# Reading an antibody interface with an HPt domain

A histidine on a helix, one turn from a second histidine, is the landmark of this site on an HPt domain-containing protein from Bacteroidota. The surrounding surface mixes hydrophobic side chains with lysines and glutamates, and the binder is an antibody Fv. Every structure here is computed, and every statement about binding is inferred from those structures rather than measured.

The target sequence: MEQPNLNYIKELSGGDAGFEKKLIGVVQTELPQEIAEYEGNMNDSAFAKAAENVHKIKHKLGIVGLEKGYELAIAYEDELKEGKSTLKEEFDSILTAVIHFIKDL

The starting antibody: VH: EVQLVQSGAEVKKPGASVKVSCKASGYTFTKYAMSWVRQAPGQRLEWMGYIYPKSGKTKYNEKFTGRVTITRDTSASTAYMELSSLRSEDTAVYYCARHLGKSFYGPVNAFAYWGQGTLVTVSS VL: DIQMTQSPSSLSASVGDRVTITCRASQDIDGYLNWYQQKPGKAPKLLLYYADNLQSGVPSRFSGSGSGTDYTLTISSLQPEDFATYFCQQSDDYPLTFGGGTKVEIK

This is the structural model for those sequences.
Amino acid sequence: MEQPNLNYIKELSGGDAGFEKKLIGVVQTELPQEIAEYEGNMNDSAFAKAAENVHKIKHKLGIVGLEKGYELAIAYEDELKEGKSTLKEEFDSILTAVIHFIKDL
Amino acid sequence: EVQLVQSGAEVKKPGASVKVSCKASGYTFTKYAMSWVRQAPGQRLEWMGYIYPKSGKTKYNEKFTGRVTITRDTSASTAYMELSSLRSEDTAVYYCARHLGKSFYGPVNAFAYWGQGTLVTVSS
Amino acid sequence: DIQMTQSPSSLSASVGDRVTITCRASQDIDGYLNWYQQKPGKAPKLLLYYADNLQSGVPSRFSGSGSGTDYTLTISSLQPEDFATYFCQQSDDYPLTFGGGTKVEIK
Repeated sequence: MEQPNLNYIKELSGGDAGFEKKLIGVVQTELPQEIAEYEGNMNDSAFAKAAENVHKIKHKLGIVGLEKGYELAIAYEDELKEGKSTLKEEFDSILTAVIHFIKDL
Repeated sequence: EVQLVQSGAEVKKPGASVKVSCKASGYTFTKYAMSWVRQAPGQRLEWMGYIYPKSGKTKYNEKFTGRVTITRDTSASTAYMELSSLRSEDTAVYYCARHLGKSFYGPVNAFAYWGQGTLVTVSS
Repeated sequence: DIQMTQSPSSLSASVGDRVTITCRASQDIDGYLNWYQQKPGKAPKLLLYYADNLQSGVPSRFSGSGSGTDYTLTISSLQPEDFATYFCQQSDDYPLTFGGGTKVEIK
């Protein structure tokens, strides 16, 4: 089972603790707000707007090392643009895991 | 110490194909995505596609769909770009460029290291 | 495709001048923007990534700023070796796209 982690951030930073801290901070600050907006748009069945939220969220999934989660988010973004939401439960479960992970940082 | 060394200049006629090589050294070839980017004389850089050498997974700019093929030989630490059905507007310098991070996902798909470039001239 | 518009297309400045180059994306790219320097006959060189992070070995006179659709590269004190063309590139969505370039000429 794939788990969120800091391996990608550490690779990008190349040992620069300042950049690592900055990137972690960006995720901790922005991701909860993006998720809240995503949930609001899904509650309103505004799937096109929700796809825009998923676009931003997927980059943060990649940043926290979720390669399979990133691939799922690509498919989910595409289906939301078509008015479909068949991947919602799986996507939401990934969001739950990531939120728990970033709070422990 | 990262080096990307490309094959030499080529002169081609319209309708031909060209295959440019890019030999990597100074890092673990299979761990970083490699893009191909071209620049026609006086024009902006144009991304053609990437390969992730570990899996061989590719992604292409749709502008080149059907004409570009990107491959690699992991035992030789070498990436290849083949462009078919050449036209005069394909005259350009073609670069290989290694991505900054080990993943081609996420916010920093920057091109940290570049080959020296390969001039491909297409003339009748 | 995300279109990248740079301005100015060229400029002339003296050694020691502060130079500012702008790049506008056709949509919000959320800071996923990189800057390159290219000298005639040479491959591009990465200067900055993720809008404002300096690549290793790049002088501190280069800096970046911006968010959303609008981004800026600044050279705080232009040096003779900074004569080059500068390109922005977005990495928010595929295909990856580059700006048209800004040619910086030394007076």

Binder residues carry H: for the heavy chain or L: for the light chain, while unprefixed residues, such as the histidines H55 and H59, belong to the target. Numbering is sequential along each chain. Each mutant is built from and compared with the current lead, the best design so far.

## The helical face and its histidines

What does H:P107→K do in CDR-H3? It is predicted to destabilize the complex severely. The proline rests against Y8 and I63, a largely nonpolar spot that probably suits a compact ring better than a long, charged chain. The mutant cannot be placed reliably, so the lysine's contacts are unknown.

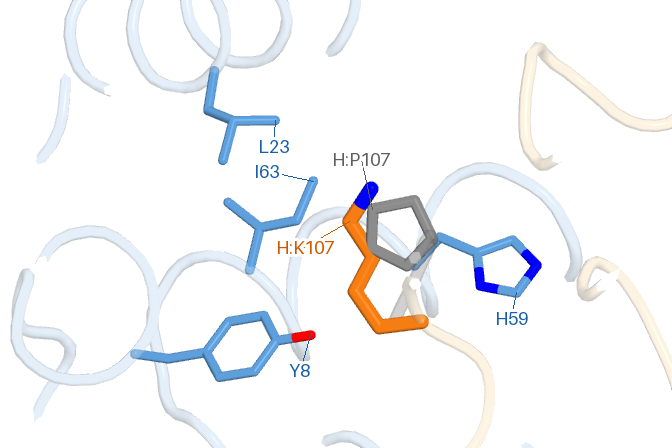
H:P107→K near Y8, H59 and I63, with the old side chain gray, the new one orange and target residues blue. These views use one predicted model apiece and draw its polar contacts as dashes; a bond that most other predictions lack is treated as absent in the text.

How does L:D92→S fare in CDR-L3? It ranks far worse. The aspartate lies against H55 and hydrogen-bonds to H55 and H59 through both side chain and backbone. No dependable structure emerges with serine, which may lack the reach or charge to hold both histidines.

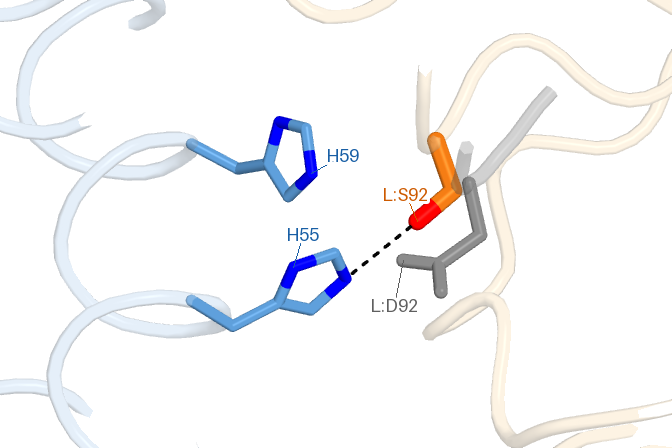
L:D92→S beside H55 and H59.

What follows from L:Y50→I in CDR-L2? The replacement is expected to reduce affinity sharply. The tyrosine leans on F19 and L23. The isoleucine mutant's placement is uncertain, but a shorter, branched chain may cover this hydrophobic patch less well than a flat ring.

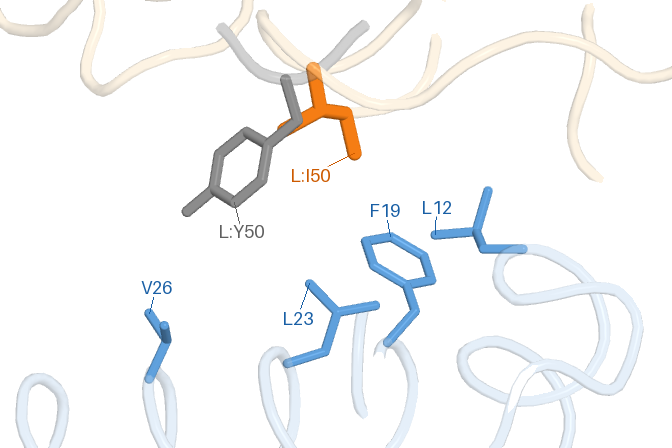
L:Y50→I near F19 and L23.

And L:D92→A, back at the histidines? This is a much poorer predicted binder, with an uncertain binding geometry. Alanine keeps the backbone groups but has no side-chain hydrogen bonding, which suggests that the carboxylate matters.

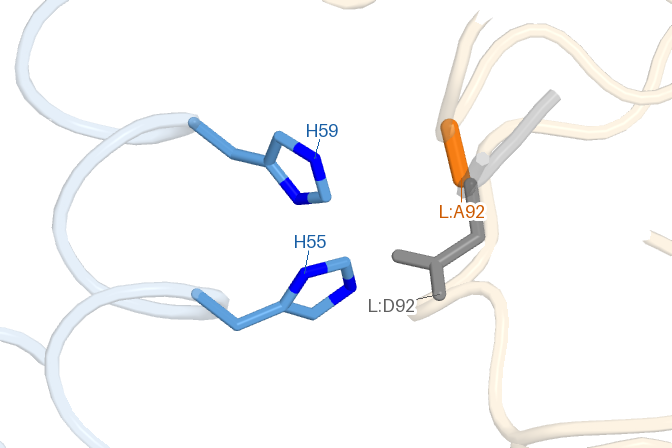
L:D92→A beside H55 and H59.

What happens with L:N53→F + L:D92→E? The modelled interaction gets stronger, and this mutant becomes the current lead. In CDR-L2, phenylalanine keeps the asparagine's contact with F19 and adds K22, while the glutamate remains acidic and still hydrogen-bonds to both histidines. Elsewhere, the H:V108 backbone gains a hydrogen bond to Y8, H:S103 leaves Y8, and H:Y105 lets go of E71. Because the replacements arrive together, neither can take the credit alone.

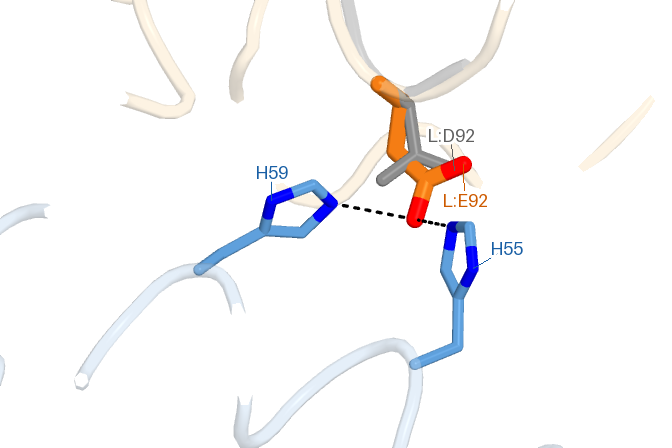
L:D92→E beside H55 and H59.

## CDR-H3 and the acidic edge

Where does H:P107→S land? It ranks far worse than the current lead. Proline now nestles among Y8, H59 and I63, whereas serine touches and hydrogen-bonds to H59 but gives up the other two. L:Y49 also loses F19. The new polar bonds apparently cannot make up for the ring's nonpolar contact or its restraint on the loop.

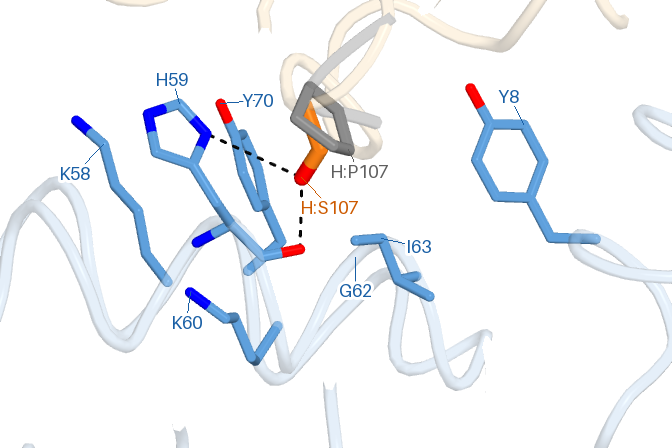
H:P107→S among Y8, H59 and I63.

What is the effect of H:F104→R, facing E67 and E71? The modelled interaction gets weaker. Phenylalanine only grazes these glutamates, and arginine forms a salt bridge with E71. However, H:K57 in CDR-H2 loses its own bridge to E71, so the new charge may merely displace an existing partner.

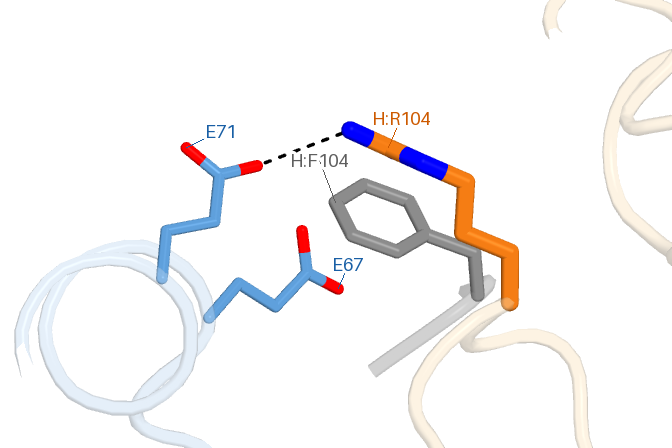
H:F104→R facing E67 and E71.

How about H:F104→Y? It is predicted to stabilize the complex and is carried forward. Tyrosine settles against E67 and hydrogen-bonds to it, and the H:K57 bridge survives. Keeping the ring while adding a neutral donor seems to suit this acidic edge.

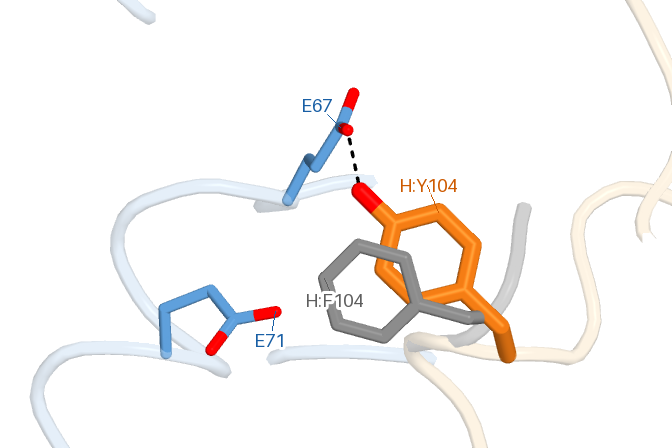
H:F104→Y facing E67 and E71.

## Around Y8 and L12

What comes of H:V108→N in CDR-H3? Predicted affinity falls steeply. Valine touches L12 while its backbone bonds to Y8. The mutant yields no trustworthy arrangement, though a polar amide is plausibly a poor neighbor for leucine.

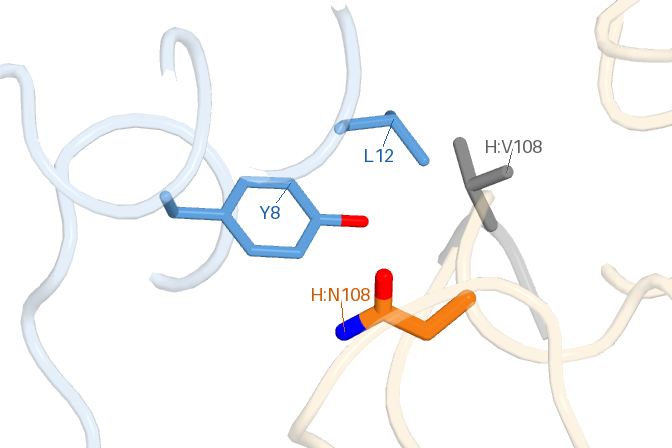
H:V108→N next to Y8 and L12.

What do the larger rings of H:V108→F + L:Y50→W bring? They give a much poorer predicted binder. Phenylalanine reaches Y8, L12 and I63, and tryptophan keeps L23 while trading F19 for V26 and I63. The backbone bond to Y8 disappears, as does the contact between H:P107 and Y8. Crowding is a possible cause, but either replacement could be responsible.

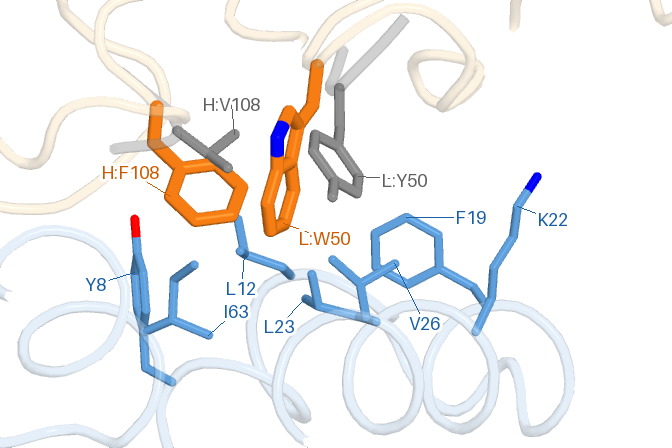
H:V108→F + L:Y50→W among Y8, L12, L23, V26 and I63.

How does the complex respond to H:G101→V, also in CDR-H3? This replacement is expected to enhance affinity, and it joins the current lead. Glycine hardly reaches E11 and L12, whereas valine lies against both and Y8, probably filling unused space. H:Y32 gains a hydrogen bond to E11, although H:L100 loses L12 and L:Y49 loses F19.

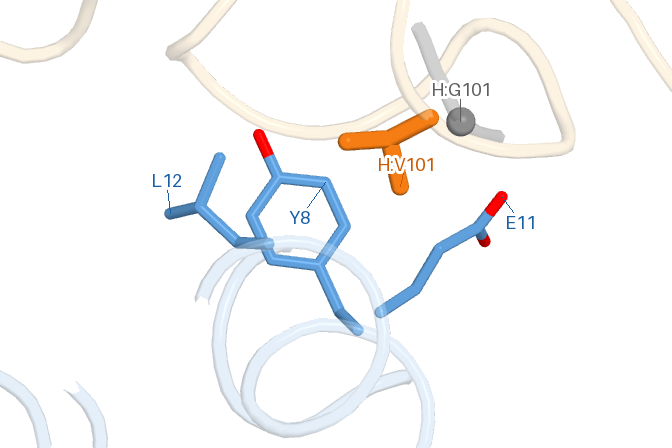
H:G101→V next to Y8, E11 and L12.

## The stretch from G62 to Y70

What does H:Y105→F change? The modelled interaction stays about the same, and the current lead keeps its tyrosine. Either ring spreads over G62, G65, L66, E67 and Y70, so the hydroxyl appears to add little here.

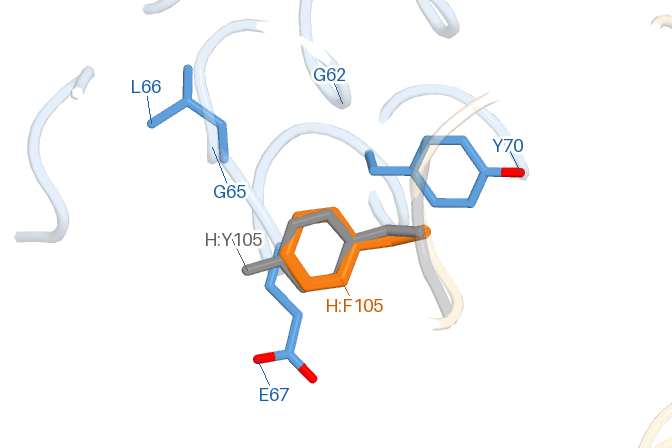
H:Y105→F over G62, G65, L66, E67 and Y70.

And the pair H:Y105→F + L:Y94→W? It ranks roughly level and is not adopted. Phenylalanine again covers the same stretch, while in CDR-L3 tryptophan only brushes Y70, as tyrosine does. The extra ring area seems to find nothing to hold.

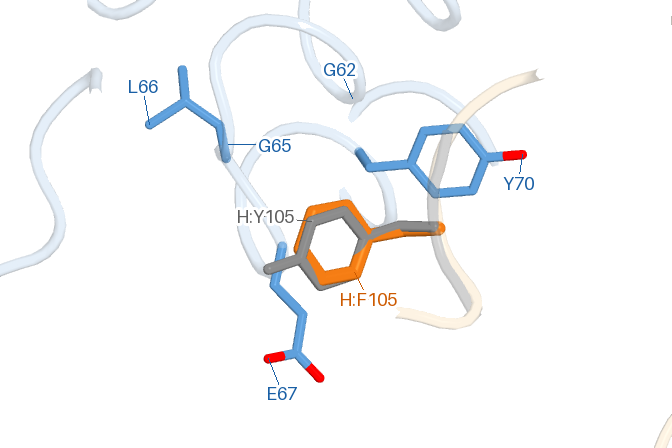
H:Y105→F, one replacement of the pair, near G62, E67 and Y70.

## Back to the histidines and F19

What results from H:P107→G + L:E92→S? The pair is predicted to destabilize the complex greatly. Glycine makes a backbone hydrogen bond to H59 but loses the proline's snug fit against Y8, H59 and I63. Serine keeps backbone bonds to both histidines, yet its side chain bonds only to H55. Both losses may contribute, and this mutant cannot separate them.

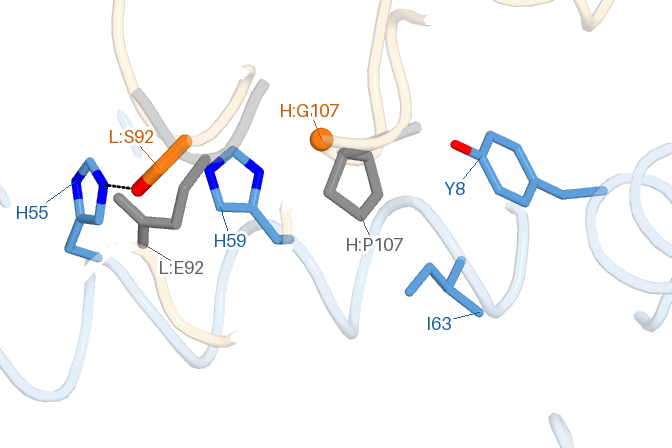
H:P107→G + L:E92→S near Y8, H55, H59 and I63.

How does L:F53→P compare? Predicted binding is essentially unchanged, so phenylalanine stays. Proline retains F19 but not K22, and L:D52 loses its salt bridge to K22. L:Y50 regains contact with F19, which may offset those losses.

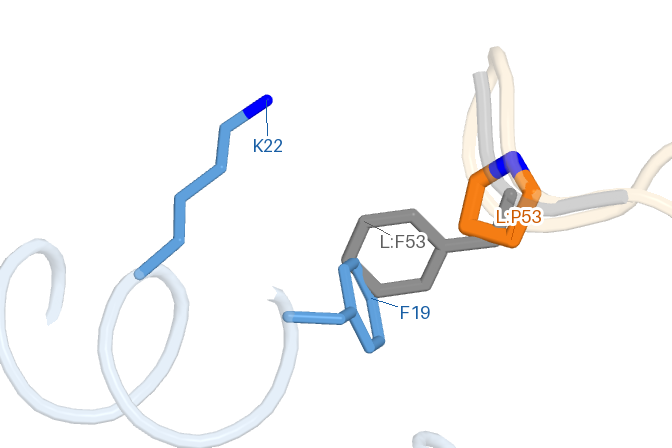
L:F53→P beside F19 and K22.

## The whole interface

The best design carries L:N53→F + L:D92→E + H:F104→Y + H:G101→V. It is a far better predicted binder than the starting antibody, and its interface is modelled with confidence.

Its sequence: VH: EVQLVQSGAEVKKPGASVKVSCKASGYTFTKYAMSWVRQAPGQRLEWMGYIYPKSGKTKYNEKFTGRVTITRDTSASTAYMELSSLRSEDTAVYYCARHLVKSYYGPVNAFAYWGQGTLVTVSS VL: DIQMTQSPSSLSASVGDRVTITCRASQDIDGYLNWYQQKPGKAPKLLLYYADFLQSGVPSRFSGSGSGTDYTLTISSLQPEDFATYFCQQSEDYPLTFGGGTKVEIK

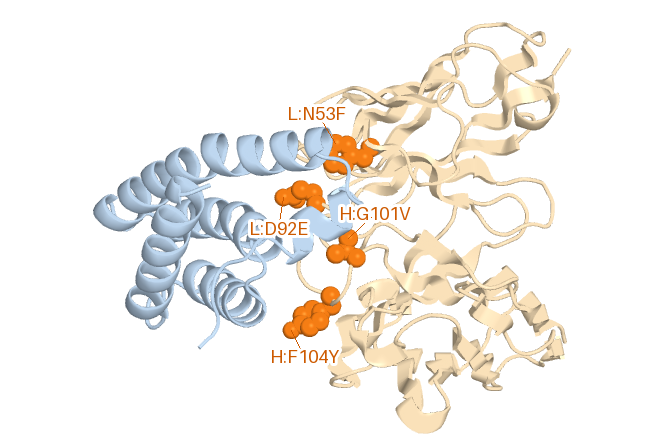
The final complex, with the target pale blue, the binder pale orange and the side chains that differ from the start as orange spheres.

The predictions favor compact nonpolar side chains against Y8, L12 and I63, supplied by H:V101, H:P107 and H:V108, with tyrosine at L:50 over L23. They favor an acidic residue at L:92 that can bond to both H55 and H59. At E67 and E71 they prefer tyrosine at H:104, alongside the H:K57 salt bridge. Either tyrosine or phenylalanine serves at H:105, and L:53 and L:94 show some tolerance.

The same predictions argue against replacing the proline at H:107, putting a polar amide at H:108 or isoleucine at L:50, and enlarging those last two positions together. They also disfavor a small, neutral side chain at L:92, and an arginine at H:104 that appears to compete for a glutamate already paired.